# Binding a helical surface of mixed chemistry

Burying a hydrophobic side chain usually pays, while burying a polar one costs it its water and calls for a new partner. This site posed both problems at once, with leucines and isoleucines lying among hydroxyls, amides and carboxylates on a helical face. The target was the azaphilone pigments biosynthesis cluster protein L N-terminal domain-containing protein from Nectriaceae, possibly just one domain of it. All structures and binding changes here came from computation, not measurement.

Target sequence: MSDPLSVTASVVGIVGALLHGSKRLYKFIDSLQNAPKDIAALSTDLRAFYEILAHLTNIQDRLSSHLDLCVSLKAPLKNCLNVFDEFTTLLQGFTQTSRDGTIQVRVWKQMAWAFKDKEIQLFRDTITTYKISLDIALSAITL

The starting binder was an 87-residue minibinder: SREERRRRLVRKLIRYFREREDEVRRRAAKIRGSSSGSSRRAALRLAQASFLIAILKVVARRYPDVAEIARDMIDELEEAIKELLRG

Substitutions always refer to the binder, and each mutant was made from, and compared with, the best design so far.

## The contact faces of helices 1 and 2

A47T was tried; binding to the target dropped, per the model. Binder Ala47, on helix 2, had only grazed target Asn79 and Tyr130. The mutant could not be placed reliably on the target, so its contacts offered no explanation, and it was discarded.

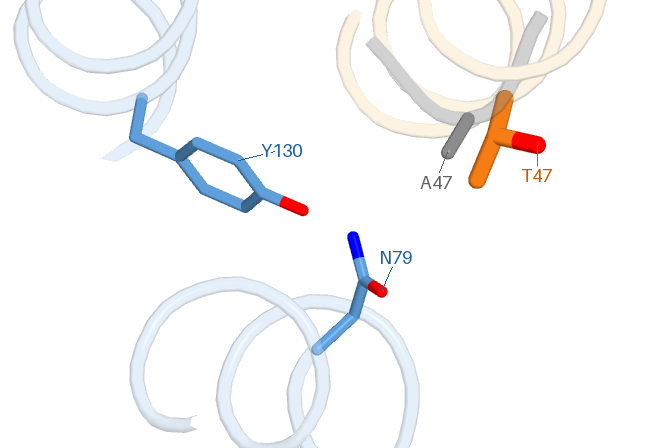
A47T beside target Asn79 and Tyr130, with the old side chain gray, the new one orange and target residues blue. These views use one predicted model apiece and draw its polar contacts as dashes; some don't hold up in repeat predictions, and the text doesn't count them.

The model suggested that L9V with R40G left affinity far lower than before. Binder Leu9, on helix 1, had rested against target Leu143, and Arg40, on helix 2, had formed a salt bridge with target Glu119. Valine has less reach, and glycine removes the charge and tends to loosen a helix. Either could have mattered, but the predicted complex was too uncertain to say.

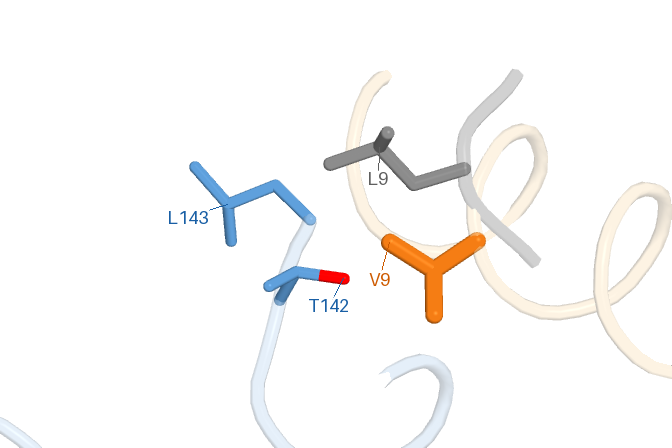
L9V near target Thr142 and Leu143.

For L9I, R45E and L52E together, predicted binding went down sharply, again without a dependable pose. Besides reshaping position 9, this mutant reversed the charge of binder Arg45, which had paired with target Asp125, and put a carboxylate where Leu52 had lain against target Ser133. Repulsion and the cost of burying a charge were both plausible causes.

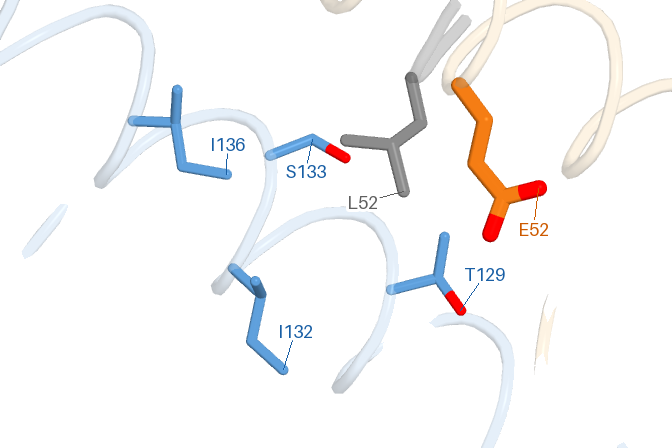
L52E among target Thr129, Ile132, Ser133 and Ile136.

Y16H, Q48A and L52N were tried together; modelled binding fell. Binder Tyr16 had hydrogen-bonded to target Asp135, and Gln48 to target Thr126 and Thr129. Alanine cannot make such side-chain bonds, and asparagine made position 52 polar. With no trustworthy pose, the blame could not be divided, and the starting binder remained the best design so far.

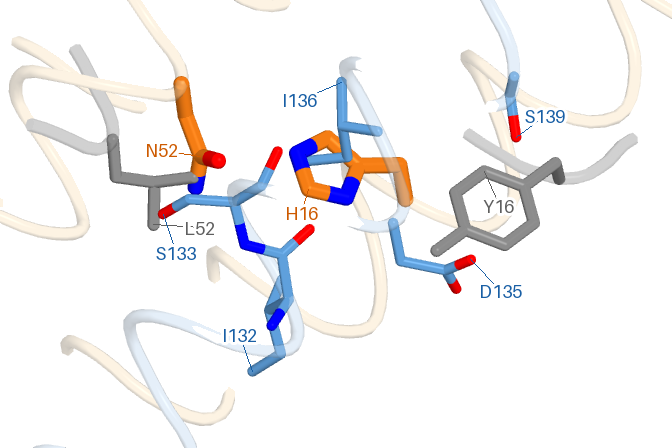
Y16H and L52N, overlaid on the earlier design's pose, with target Ile132, Ser133, Asp135, Ile136 and Ser139.

## The middle of helix 2

The model suggested that F51E left affinity far higher than before. Binder Phe51 had packed against target Leu73, Pro76, Tyr130, Ser133 and Leu134. Glutamate kept the Pro76 contact and added a hydrogen bond to target Asn79, while binder Arg27 gained one to target Thr129. Some packing along helix 1 was lost. Although this spot had looked suited to an aromatic ring, it apparently preferred a side chain able to engage its polar rim. F51E was carried forward.

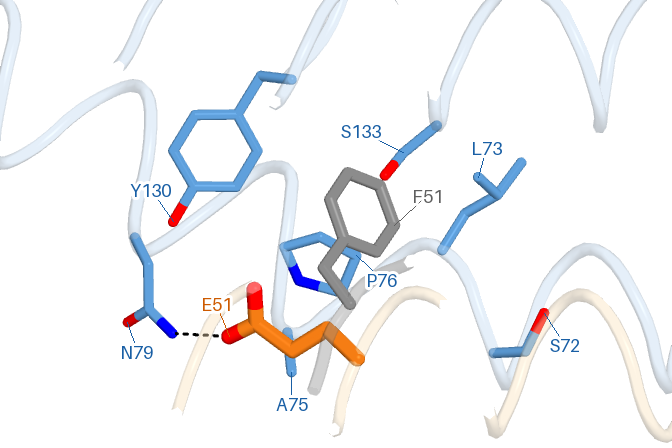
F51E with target Ser72, Leu73, Ala75, Pro76, Asn79, Tyr130 and Ser133.

With Q48L, predicted binding went down steeply. In the best design so far, binder Gln48 hydrogen-bonded to the backbone of target Thr126. Leucine still packed against target Thr129 and Tyr130, and touched Thr126, but could not supply that bond. Packing was probably a poor replacement for the amide, so Gln48 stayed.

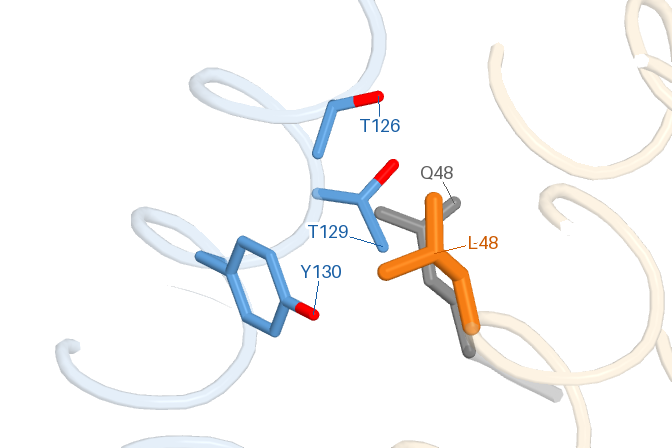
Q48L against target Thr126, Thr129 and Tyr130.

## Along helix 2 to the following loop

Y16H, V59I and Y63H were tried together; binding rose, per the model. Binder Tyr16 had by now kept only a faint contact with target Ser139, whereas His16 packed there and hydrogen-bonded to target Asp135. Ile59, a carbon larger than valine, settled against target Ile136 and Ala140, which Val59 had merely brushed. In the loop, His63 kept the hydrogen bond to the Ala140 backbone but gave up tyrosine's contacts with target His66 and Leu143.

All three substitutions were kept, and none could be credited alone. Y16H had also appeared in a discarded mutant, a reminder that a group's result does not judge each member.

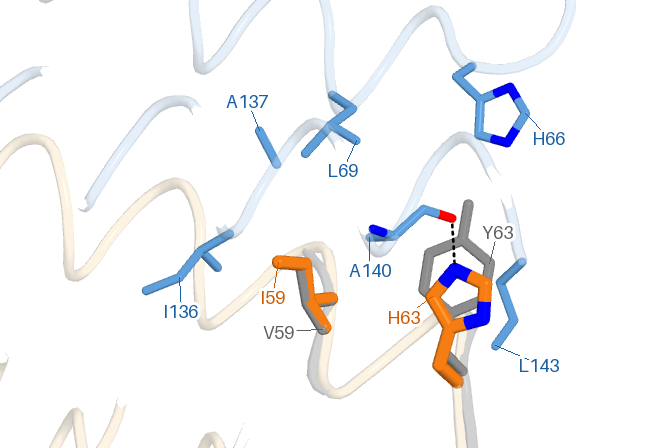
Y63H and V59I near target His66, Leu69, Ile136, Ala137, Ala140 and Leu143.

The model suggested that R40Q with R62Q left affinity much lower, and it found no convincing pose. These arginines sat at opposite ends of helix 2, Arg40 pairing with target Glu86 and Glu119, and Arg62 with target Asp68. Glutamine is polar but neutral, so the likely cost was charge pairing at one or both ends. The arginines were retained.

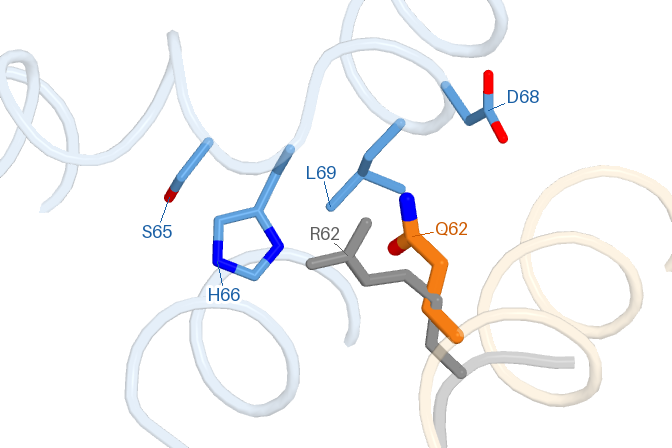
R62Q beside target Ser65, His66, Asp68 and Leu69.

For E51N, predicted binding went down a long way. Binder Glu51 had been hydrogen-bonding to both target Asn79 and Tyr130. The shorter, neutral asparagine kept Tyr130 and the packing on target Pro76 but lost Asn79. Polarity alone was thus not enough, and glutamate's reach, its charge, or both seemed to matter.

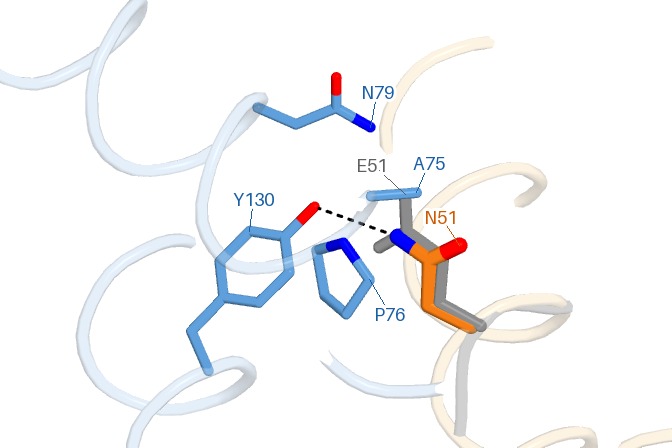
E51N with target Ala75, Pro76, Asn79 and Tyr130.

A47R and K82A were tried together; computed binding improved. Binder Ala47 had no lasting contact, whereas the long arginine packed against target Asn79, although the bridge from binder Arg40 to target Glu86 disappeared. Position 82, on helix 3, stayed off the target before and after. The new packing was an attractive explanation, but an indirect effect of Ala82 could not be excluded. This became the best design so far.

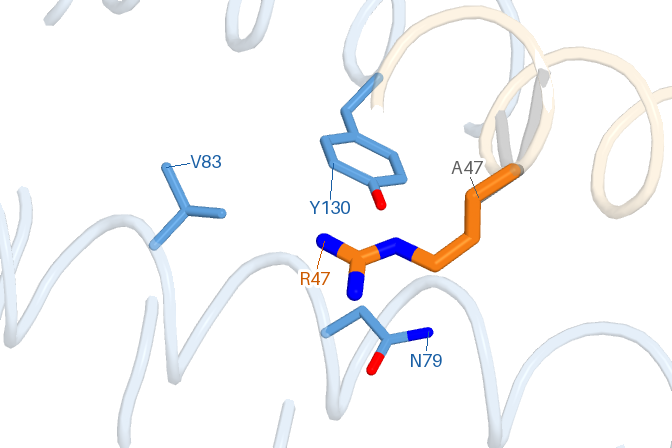
A47R near target Asn79, Val83 and Tyr130.

## The Asp68 rim and other edges of the site

The model suggested that R45Y, R61Q and R62E together left affinity lower than before. Tyrosine at 45 hardly reached target Asp125, ending a salt bridge, and Gln61 lost a marginal contact with target Asp68. Glu62 placed a negative charge near Asp68, where arginine had paired with it. Poorer charge matching probably contributed, and the mutant was dropped.

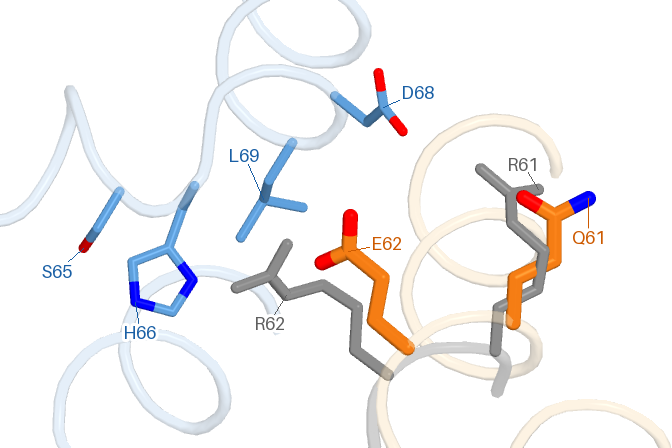
R62E and R61Q facing target Ser65, His66, Asp68 and Leu69.

With V58I, predicted binding stayed about the same. Both side chains packed against target Asp68 and Leu69, so the extra carbon found no new partner. Val58 was kept.

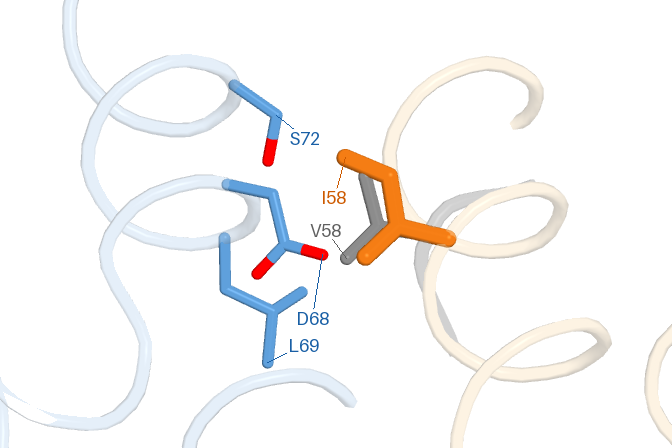
V58I beside target Asp68, Leu69 and Ser72.

L13N, R40H and L52M were tried together; binding dropped, per the model. Binder Asn13 gained a hydrogen bond to the backbone of target Thr142 but lost leucine's packing on Ser139. His40, shorter than arginine and mostly neutral, no longer engaged target Glu119, and Met52 moved from target Ser133 to Ile136. The new contacts apparently did not repay the losses, so none of these substitutions was adopted.

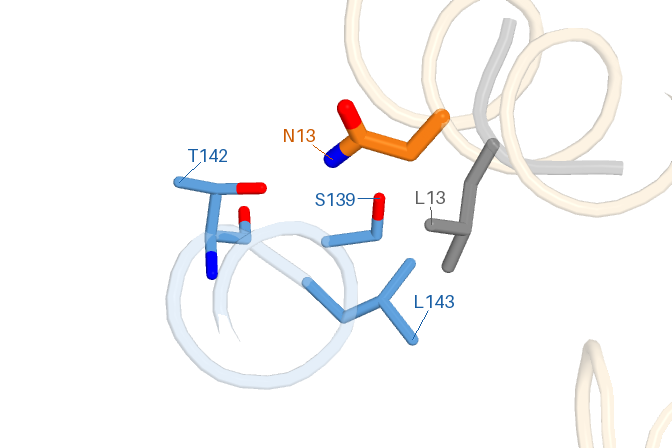
L13N near target Ser139, Thr142 and Leu143.

The model suggested that R62K left affinity roughly where it was. Lysine preserved the salt bridge with target Asp68 while losing arginine's hydrogen bond to the Ser65 backbone and its packing on His66. This implied that positive charge was the main requirement here. With nothing gained, Arg62 remained.

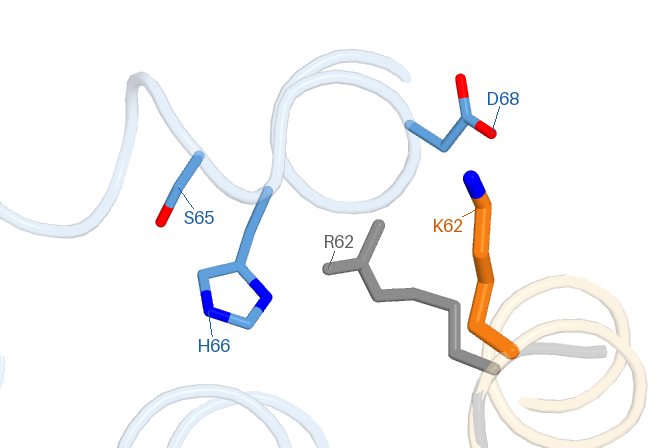
R62K with target Ser65, His66 and Asp68.

For I55L with R62E, predicted binding went down. Binder Ile55 had touched target Ser72 and Leu73, while leucine spread across Leu69, Leu73, Ser133 and Ala137. Glu62, however, again confronted Asp68 with a like charge. Repulsion may have outweighed the broader packing, but I55L was never tested alone, and both were set aside.

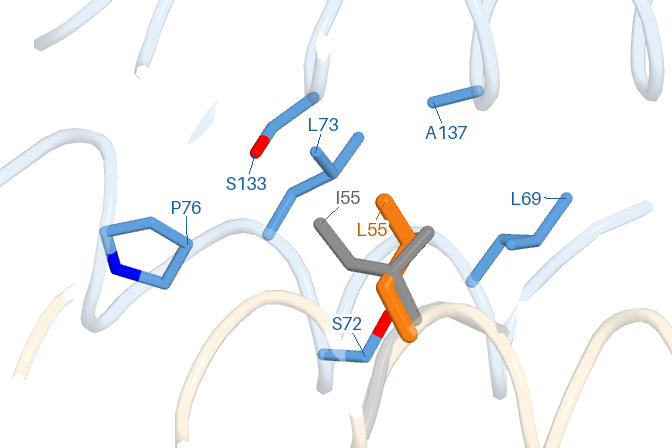
I55L among target Leu69, Ser72, Leu73, Pro76, Ser133 and Ala137.

L9T and L44F were tried together; modelled binding held about steady. Binder Thr9 packed on target Leu143, which Leu9 by then scarcely reached. Phe44 kept target Leu122 and exchanged Thr126 for Val83. It looked like an even trade, and the best design so far was unchanged.

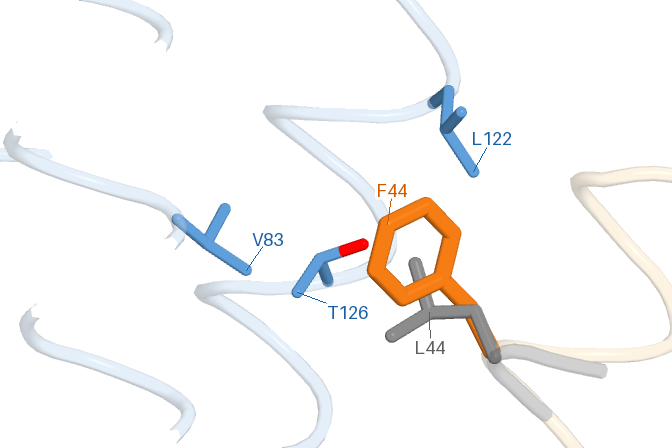
L44F against target Val83, Leu122 and Thr126.

The model suggested that L9F, R40F and R62E together left affinity far lower. Binder Phe9 lay on target Ser139, Ala140 and Leu143, and Phe40 on Leu122, but the salt bridges from positions 40 and 62 were gone and Glu62 sat near target Asp68. The binder also shifted, costing Leu13 its old packing and His16 its bond to target Asp135. The added aromatic contacts seemingly could not compensate.

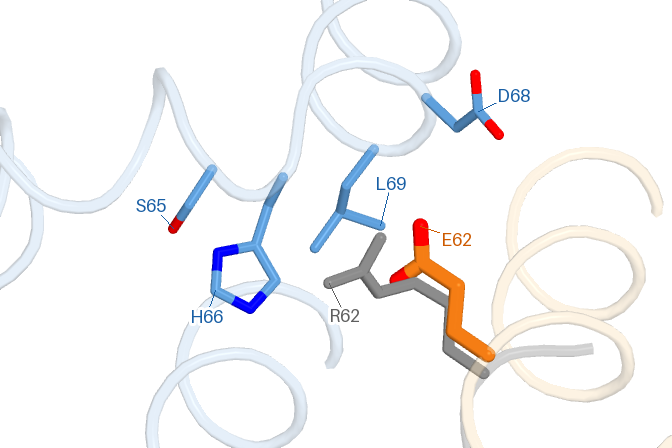
R62E beside target Ser65, His66, Asp68 and Leu69.

## What the target wants

The best design overall carried Y16H, A47R, F51E, V59I, Y63H and K82A. It had a confidently modelled interface and was predicted to bind far better than the starting binder.

Final sequence: SREERRRRLVRKLIRHFREREDEVRRRAAKIRGSSSGSSRRAALRLRQASELIAILKVIARRHPDVAEIARDMIDELEEAIAELLRG

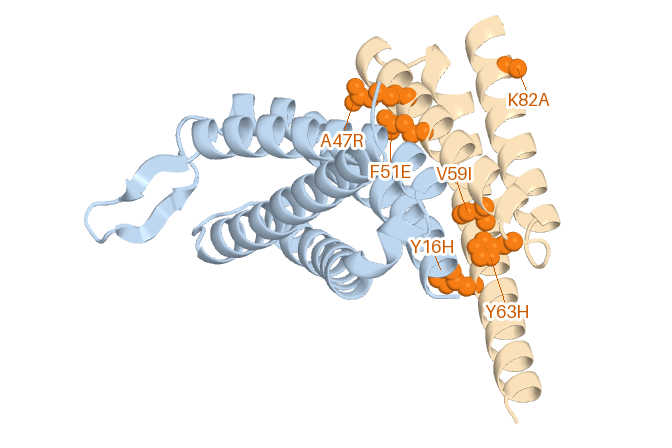
The final complex, with the target pale blue, the binder pale orange and side chains that differ from the start as orange spheres.

The clearest evidence concerned the middle of binder helix 2. The predictions favored glutamate at 51, bonding to target Asn79 and Tyr130, over phenylalanine or asparagine. They also favored glutamine at 48, bonding to the Thr126 backbone, over leucine.

Around that polar centre, the favored design presented positive charges to the target's acids: Arg62 to Asp68, Arg40 to Glu119, Arg20 to Asp135, and Arg27, Lys30 and Arg45 to Asp125. Lysine served about equally at 62. Hydrophobic side chains at binder positions 13, 17, 44, 52, 55, 58 and 59 supplied the packing, with no predicted gain from extra bulk at 58. His16, Arg47, Ile59 and His63 were favored only as members of groups.

The predictions argued against removing the hydrogen-bonding groups at 48 and 51. More tentatively, since these changes always came with others, they argued against neutralizing or reversing the charges at 40, 45 and 62, and against a polar side chain at 52.